Side-chain substitutions in a nanobody against Deinococcus thioredoxin

The target is thioredoxin from Deinococcus: MNMHRLNDITFAAGVAEGYTLVDFWAPWCAPCRLIGPVLEELAREYQGRISVAKLNVDESAATALRYRAMSLPTLILFKDGEPVRTTVGAQPKRNLKAMLDSELAQDAD

The starting nanobody, numbered sequentially along its chain, is: QVQLVESGGGSVQAGGSLRLSCAASGNTSSVNIYGWFRQGPGKEREGVASIITRYGSTYYTDSVKGRFTISQDNAKNTIYLQMNSLKPEDTAMYFCAGARFYASLELYEKAVAYWGRGTQVTVSS

This is the structural model for those sequences.
């Protein structure tokens, strides 16, 4: 299961329903490349519960600036189209899992 | 689009000081990091200093630490480079740069969206 690719045109529909974790990245961003494999692992582990997507800020600056993702990498977890969690910088997998699990636990109620 | 116009370059003797200015105009709210690059004779262009506009956090390359200071005046959309204790090795064309996105305090050349035309700094011994 690979990450979805979003852009300025597809973004709104791509995060509209359920949970979507979006990776705002750029090709020249070395820390962005470090977290790529971690995000692919999370996409597999959370299949059916959280979709994982990415957006290249060089190609889709309008969306990136709208959500204030100017410091890369930025990860934003969307719930039904609304941002609910944000992380900045490359984070260890355990930190990302903790964030995702915490949000999923709240919604289970 | 953003336009960047440098000023303040010139000739000075070693040990002297110069202050470079970079006036930004246009869609400046989209610029989240400014920096100064320089290119000396026979050398590749290198980053000198950068500043993240929202936080004021700065970066300096090792060869200028303690001698150069980057600063900003957001009301005037102007970025400054105060250069003290100048050395002949600082002789270069200095370029103002701006980017919409950043991955560290250092402004990488590949991230630059907007360049100025440059201003010459010449330091004689």
């Amino acid at each position: 299961m690979n990450m979805h690719r979003l852009n300025d045109i597809t973004f709104a529909a791509g995060v509209a329903e359920g949970y979507t974790l979006v990776d705002f990245w750029a090709p020249w961003c070395a820390p962005c490349r470090l977290i790529g494999p971690v995000l692919e692992e999370l996409a597999r582990e959370y299949q059916g519960r959280i979709s994982v997507a990415k957006l290249n800020v060089d190609e889709s600056a309008a969306t990136a600036l709208r959500y204030r993702a100017m410091s890369l990498p930025t990860l934003i977890l969307f719930k039904d189209g609304e941002p609910v969690r944000t992380t900045v910088g490359a984070q260890p997998k355990r930190n990302l899992k903790a964030m995702l699990d915490s949000e999923l636990a709240q919604d289970a109620d | 689009q953003v336009q960047l116009v440098e000023s303040g370059g010139g000739s000075v003797q070693a040990g002297g000081s110069l202050r470079l200015s970079c006036a930004a105009s246009g869609n400046t709210s989209s610029v989240n990091i400014y920096g100064w690059f320089r290119q000396g004779p026979g050398k590749e262009r290198e980053g000198v200093a950068s500043i993240i506009t929202r936080y004021g956090s700065t970066y300096y390359t090792d060869s200028v630490k303690g001698r150069f200071t980057i600063s900003q005046d957001n009301a005037k959309n102007t970025i400054y480079l105060q250069m003290n204790s100048l050395k002949p090795e600082d002789t270069a064309m200095y370029f103002c740069a701006g980017a919409r996105f950043y991955a560290s305090l250092e402004l990488y050349e590949k991230a630059v969206a907007y360049w100025g035309r440059g201003t010459q700094v010449t330091v004689s011994s």

All structures and outcomes are computed rather than measured, and each effect comes from comparing predicted interfaces.

Round 1. The starting nanobody is the baseline, and the substitution is threonine in place of Ala103, a CDR3 residue that rests against the target's Cys29. The variant is a poorer predicted binder and is set aside. Threonine keeps that contact and also reaches the target's Trp28 and Leu72. Added contact need not mean better fit: a branched, partly polar side chain may crowd a space that suits a methyl group.

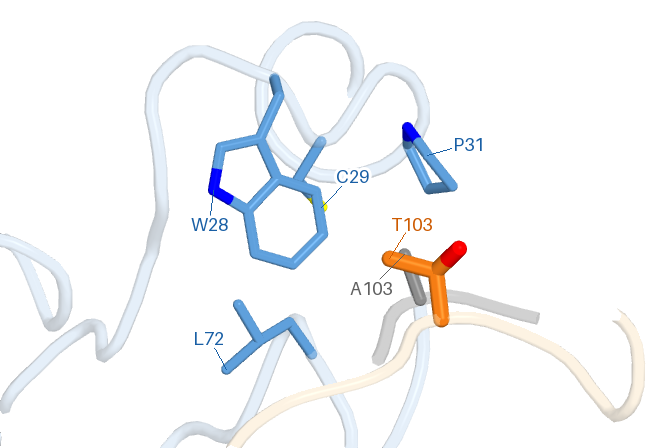
Threonine (orange) in place of Ala103 (gray), with the target's Trp28, Cys29, Pro31 and Leu72 in blue. Only one of the repeated predictions is pictured each time, with dashes for its possible hydrogen bonds; a bond that most other predictions lack is treated as absent in the text.

Round 2. Serine is tried in place of Tyr102 in CDR3. The tyrosine lies against the target's Met70 and Ser71, while its backbone hydrogen-bonds to the backbone of target residues Met70 and Leu72. Predicted affinity is much lower, and tyrosine stays. No reliable bound arrangement emerges for the variant. Serine has the same backbone groups, so the ring probably supplies support that those hydrogen bonds cannot replace.

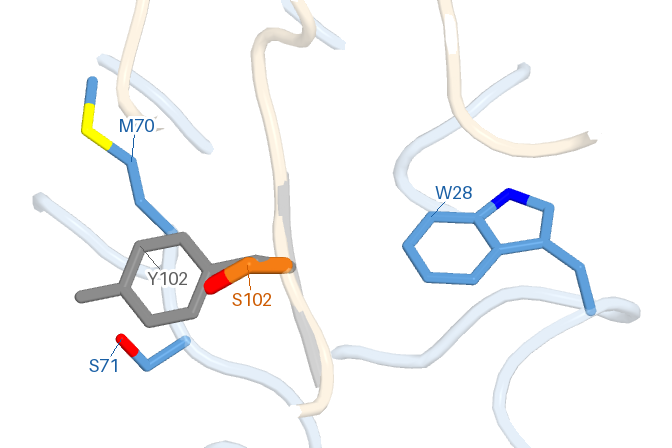
Serine in place of Tyr102, with the target's Trp28, Met70 and Ser71.

Round 3. In CDR3, serine goes in place of Lys110, which leans on the target's Trp28. This is predicted to impair binding, so the baseline stands. Serine only grazes the tryptophan. The likely loss is lysine's long hydrocarbon stem, which can cover an aromatic face that a short side chain leaves exposed.

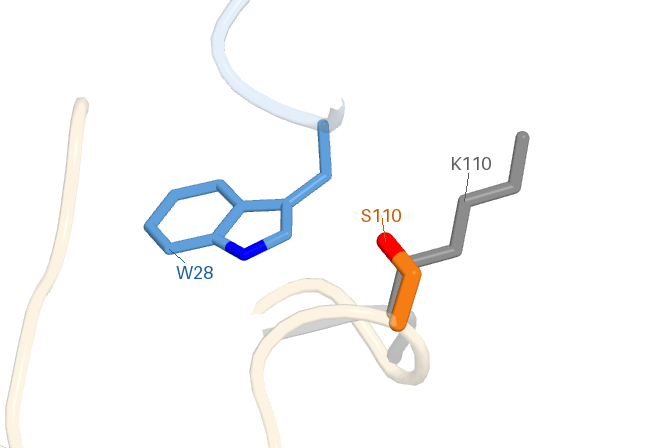
Serine in place of Lys110, beside the target's Trp28.

Round 4. This round puts methionine in place of Phe101. The CDR3 phenylalanine occupies a largely nonpolar pocket formed by the target's Trp28, Val57, Ala61, Ala64, Leu65, Ala69, Met70 and Leu72. The variant is expected to be a far weaker binder and is dropped. Its position on the target is too uncertain to assign contacts. Methionine is hydrophobic, but its flexible chain presumably cannot fill the pocket as a flat, rigid ring does.

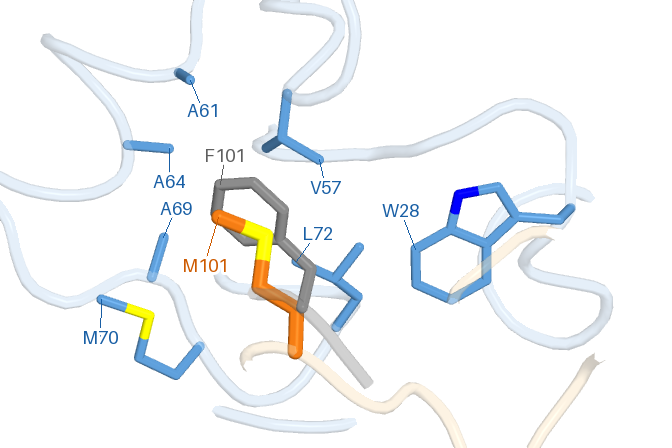
Methionine in place of Phe101, among target residues including Trp28, Val57, Met70 and Leu72.

Round 5. Tryptophan in place of Tyr102 enlarges the ring that meets the target's Met70 and Ser71. The substitution is predicted to weaken binding greatly and is not kept. The modelled complex has no dependable geometry. Aromatic character alone is evidently insufficient, and the fused rings may be too bulky for this position.

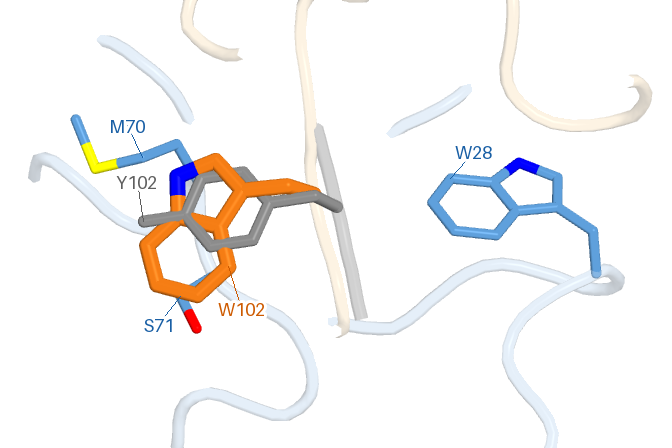
Tryptophan in place of Tyr102, laid onto the earlier design's pose, with the target's Trp28, Met70 and Ser71.

Round 6. Serine in place of Phe101 puts a small polar group where the ring fills the pocket between the target's Trp28, Val57 and Leu72. The result is a much poorer predicted binder, and phenylalanine remains. The variant cannot be placed on the target with confidence. Serine would probably leave the pocket mostly empty and offer a hydroxyl to nonpolar walls.

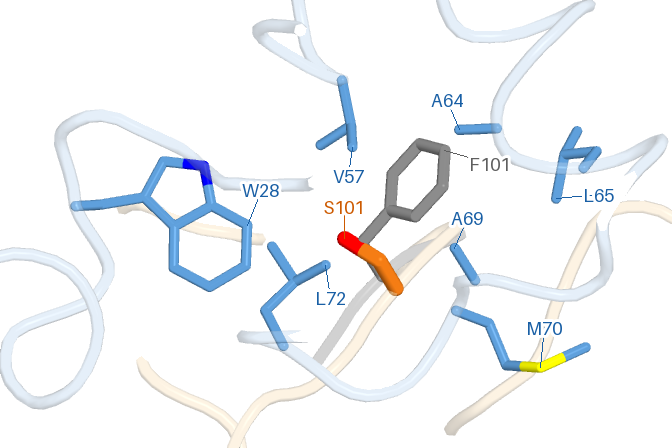
Serine in place of Phe101, laid onto the earlier design's pose, with target residues including Trp28, Val57, Leu65 and Leu72.

Round 7. Histidine is tried in place of Tyr108, a CDR3 residue that only brushes the target's Trp28. Predicted affinity is higher, and this variant becomes the baseline. Histidine makes no consistent contact with the target in this model, so the contacts do not explain the gain. A smaller ring might let the loop settle more comfortably.

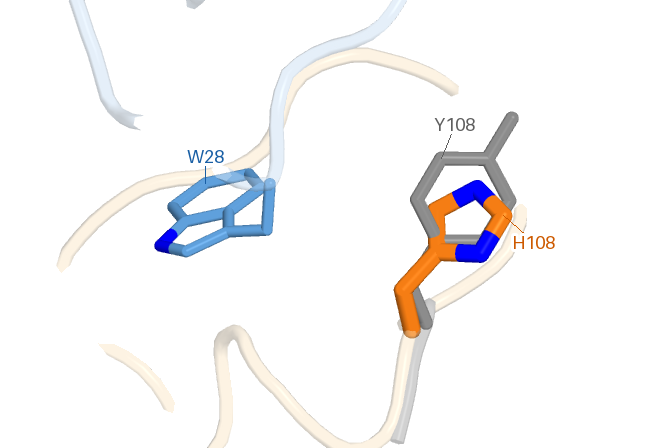
Histidine in place of Tyr108, near the target's Trp28.

Round 8. In CDR1, leucine goes in place of Asn32, which touches the target's Met70. The variant is expected to be a much weaker binder, and asparagine is retained. Leucine still meets Met70, but the nanobody's Tyr102 no longer nestles against that residue, and its Arg100 loses a contact with the target's Leu65. The bulkier nonpolar group appears to disturb the seating of CDR3.

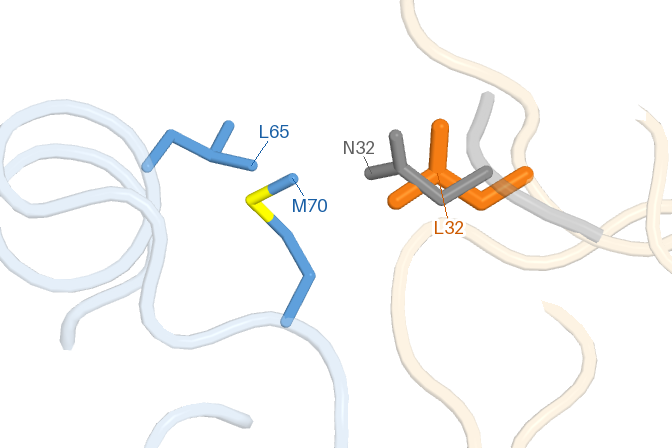
Leucine in place of Asn32, with the target's Leu65 and Met70.

Round 9. The substitution is aspartate in place of Tyr55, a CDR2 residue with no lasting target contact. It is predicted to improve binding and joins His108 in the baseline. Aspartate makes no lasting contact either, leaving the cause uncertain. Its negative charge could ease repulsion between the nanobody's neighboring Arg54 and the target's Arg68, which lie close together in the starting model.

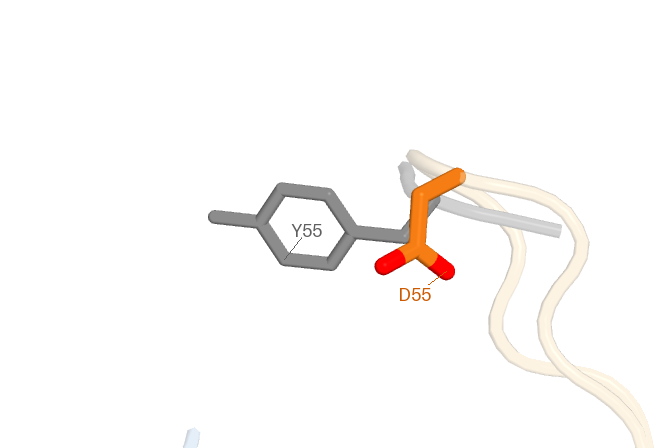
Aspartate in place of Tyr55, with no target residue close enough to be drawn.

Round 10. Glycine in place of Ala111 removes a CDR3 methyl group that sits against the target's Trp28. Predicted affinity is about the same, and the baseline keeps alanine. Glycine makes only a glancing contact with the tryptophan, which suggests that the methyl group fits but contributes little.

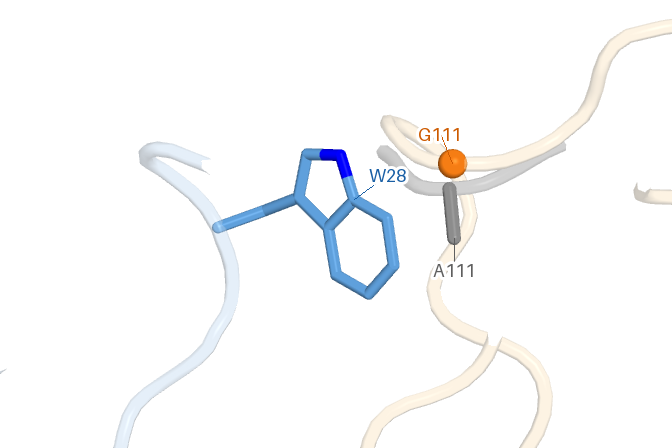
Glycine in place of Ala111, beside the target's Trp28.

Round 11. Leucine is put in place of Tyr102, whose ring covers the target's Met70 and Ser71. This is a poorer predicted binder and is not carried forward. The backbone hydrogen bonds to target residues Met70 and Leu72 survive, but the close fit against Met70 and Ser71 is gone. Leucine's branched shape seems an incomplete replacement for a flat ring.

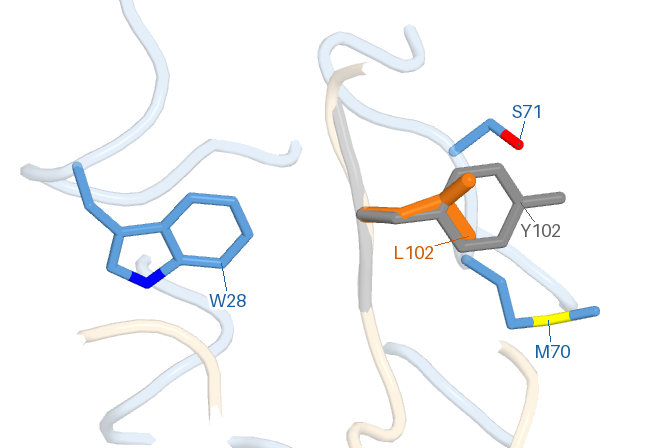
Leucine in place of Tyr102, with the target's Trp28, Met70 and Ser71.

Round 12. Threonine goes in place of Ser30, a CDR1 residue that makes no regular contact with the target. Predicted binding is essentially unchanged, so serine stays. Threonine does reach the target's Leu65, but this small contact at the edge of the site probably buries too little surface to matter.

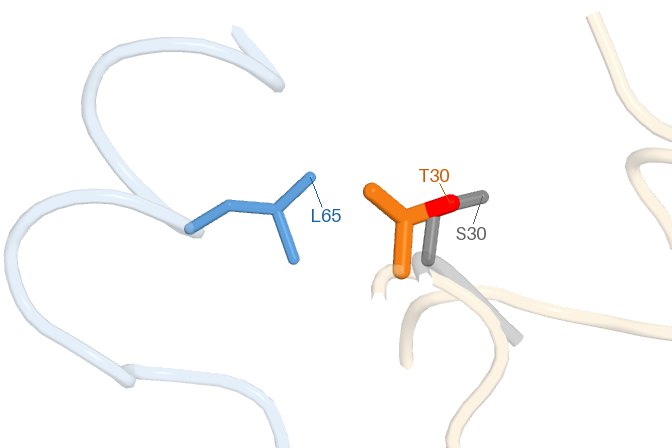
Threonine in place of Ser30, near the target's Leu65.

Round 13. Glycine in place of Asn32 removes the CDR1 side chain that adjoins the target's Met70. The variant is expected to bind about as well as the baseline and is not adopted. Glycine scarcely reaches Met70, and the nanobody's His108 loses a contact that it makes with the target's Trp28 in the current baseline. Neither contact seems essential. Taken with round 8, this suggests that position 32 tolerates empty space better than nonpolar bulk.

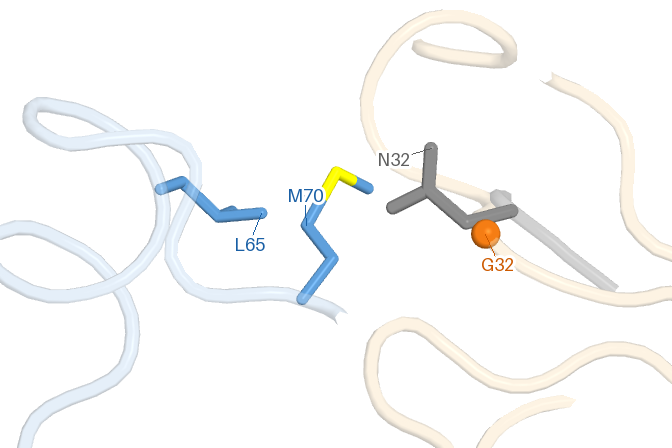
Glycine in place of Asn32, with the target's Leu65 and Met70.

Round 14. This round tries threonine in place of Ala113, a CDR3 residue with no persistent target contact. There is no appreciable change in predicted affinity, and the baseline holds. Threonine also stays clear of the target, which probably explains why the extra bulk is tolerated here.

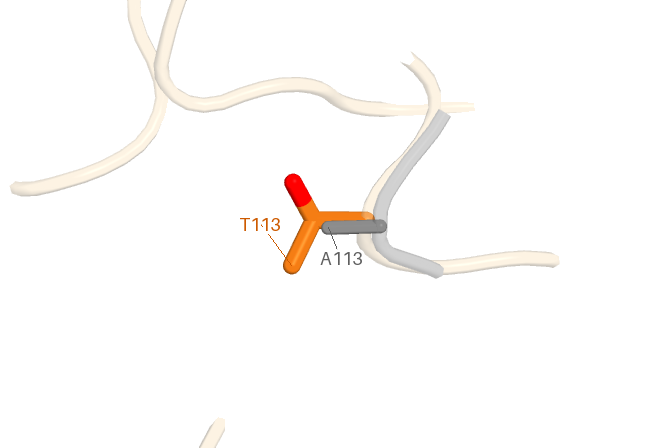
Threonine in place of Ala113, with no target residue near enough to be drawn.

Round 15. Asparagine in place of Tyr102 sets a short amide where the ring meets the target's Met70 and Ser71. It is predicted to impair binding severely and is discarded. As with leucine, the backbone hydrogen bonds persist while the snug contact with both residues disappears. The larger penalty suggests that a small polar group suits this surface even less than an aliphatic one.

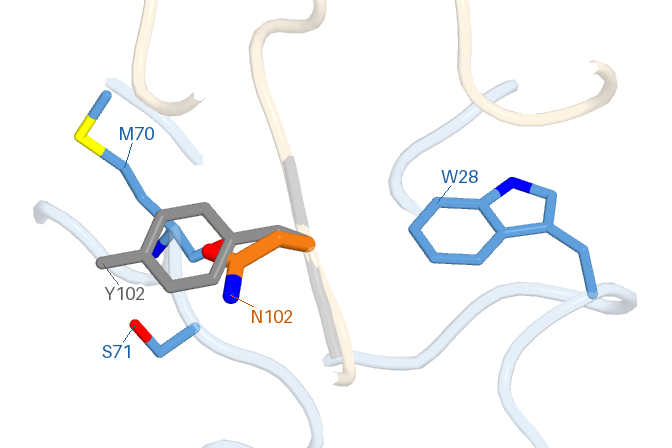
Asparagine in place of Tyr102, with the target's Trp28, Met70 and Ser71.

Round 16. Asparagine is tried in place of Arg100, a CDR3 residue lying against the target's Leu65. The two designs are comparable predicted binders, and arginine remains. Asparagine preserves the Leu65 contact, so neither the length nor the positive charge of arginine appears necessary.

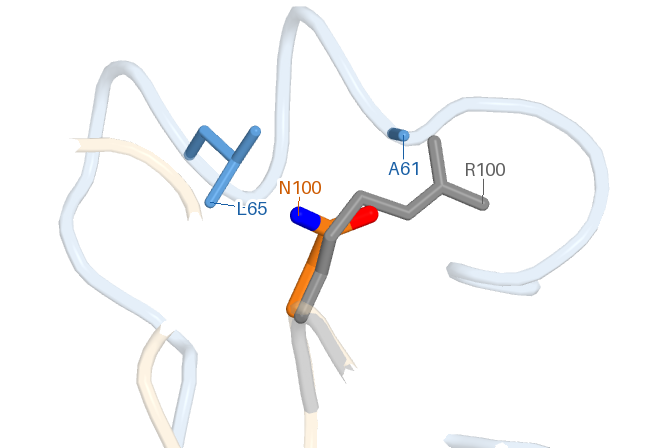
Asparagine in place of Arg100, with the target's Ala61 and Leu65.

Round 17. Phenylalanine in place of Tyr102 takes the hydroxyl off the ring that rests on the target's Met70 and Ser71. Predicted affinity is effectively level, and the baseline keeps tyrosine. Phenylalanine reproduces both the ring contacts and the backbone hydrogen bonds. The series at this position points to the six-membered aromatic ring as the useful feature, with the hydroxyl dispensable.

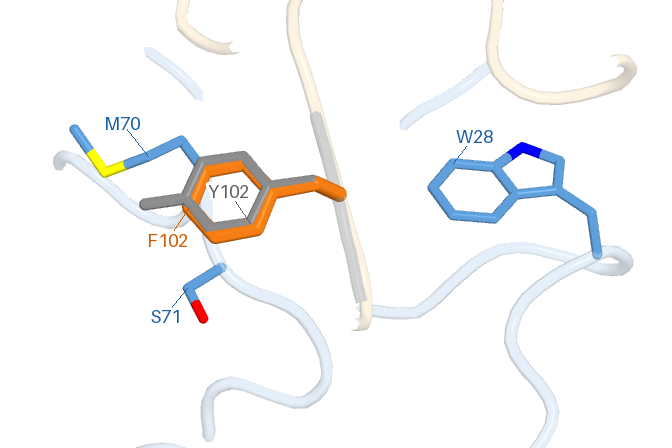
Phenylalanine in place of Tyr102, with the target's Trp28, Met70 and Ser71.

Round 18. Isoleucine goes in place of Phe101, the occupant of the target's nonpolar pocket. The variant is a far poorer predicted binder and is set aside. Isoleucine still touches target residues Val57, Leu65, Met70 and Leu72 but misses Trp28, Ala61, Ala64 and Ala69. The nanobody's Ala103 gains contacts with the target's Trp28 and Leu72, which do not make up the loss. As with methionine, hydrophobicity seems inadequate without the ring's size and shape.

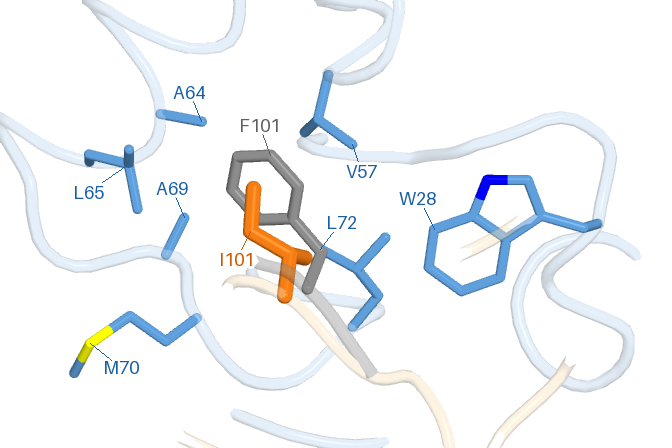
Isoleucine in place of Phe101, among target residues including Trp28, Val57, Leu65, Met70 and Leu72.

Round 19. Methionine in place of Ala111 lengthens a side chain that abuts the target's Trp28. This is predicted to weaken binding, and alanine is retained. Methionine touches the tryptophan, while the nanobody's His108 loses contact with it. That loss carries no evident penalty in round 13, so crowding by the longer chain is a likelier cause, consistent with the tolerance of glycine here.

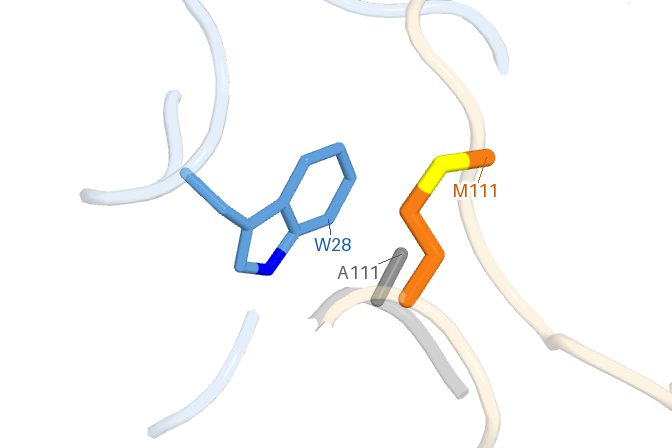
Methionine in place of Ala111, beside the target's Trp28.

The best design overall carries histidine in place of Tyr108 and aspartate in place of Tyr55. Its interface is modelled with confidence, and it is expected to be a much stronger binder than the starting nanobody.

Its sequence is: QVQLVESGGGSVQAGGSLRLSCAASGNTSSVNIYGWFRQGPGKEREGVASIITRDGSTYYTDSVKGRFTISQDNAKNTIYLQMNSLKPEDTAMYFCAGARFYASLELHEKAVAYWGRGTQVTVSS

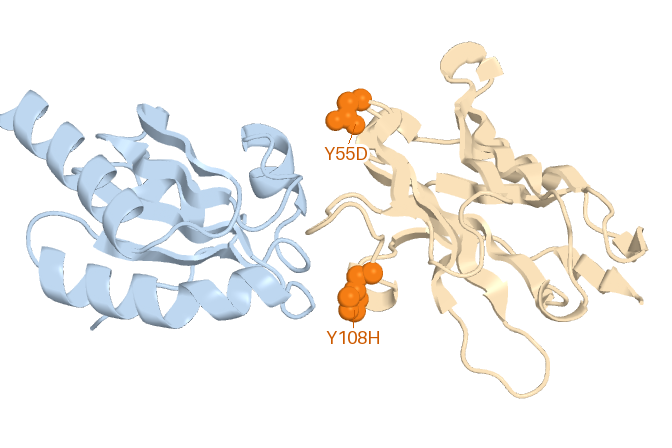
The whole final complex, with the target in pale blue, the nanobody in pale orange and the side chains that differ from the start as orange spheres.

The predictions favor a binder anchored by neighboring aromatic rings in CDR3. Position 101 is best served by phenylalanine, filling the pocket between the target's helical Ala61, Ala64 and Leu65 and its loop residues Trp28, Val57, Ala69, Met70 and Leu72. Position 102 favors tyrosine or phenylalanine against the target's Met70 and Ser71, with its backbone hydrogen-bonded to Met70 and Leu72. Aliphatic and small polar replacements are disfavored at both positions, as is tryptophan at 102.

Around this core, the predictions favor the long side chain of the nanobody's Lys110 against the target's Trp28, and small residues nearby: alanine at 103, and alanine or glycine at 111. Threonine at 103, methionine at 111 and leucine at 32 are best avoided, probably because they crowd the site. Nanobody positions 30, 100 and 113 tolerate the substitutions tried. The predicted gains come from the periphery, where histidine at 108 and aspartate at 55 are preferred to tyrosine for reasons the contacts leave open.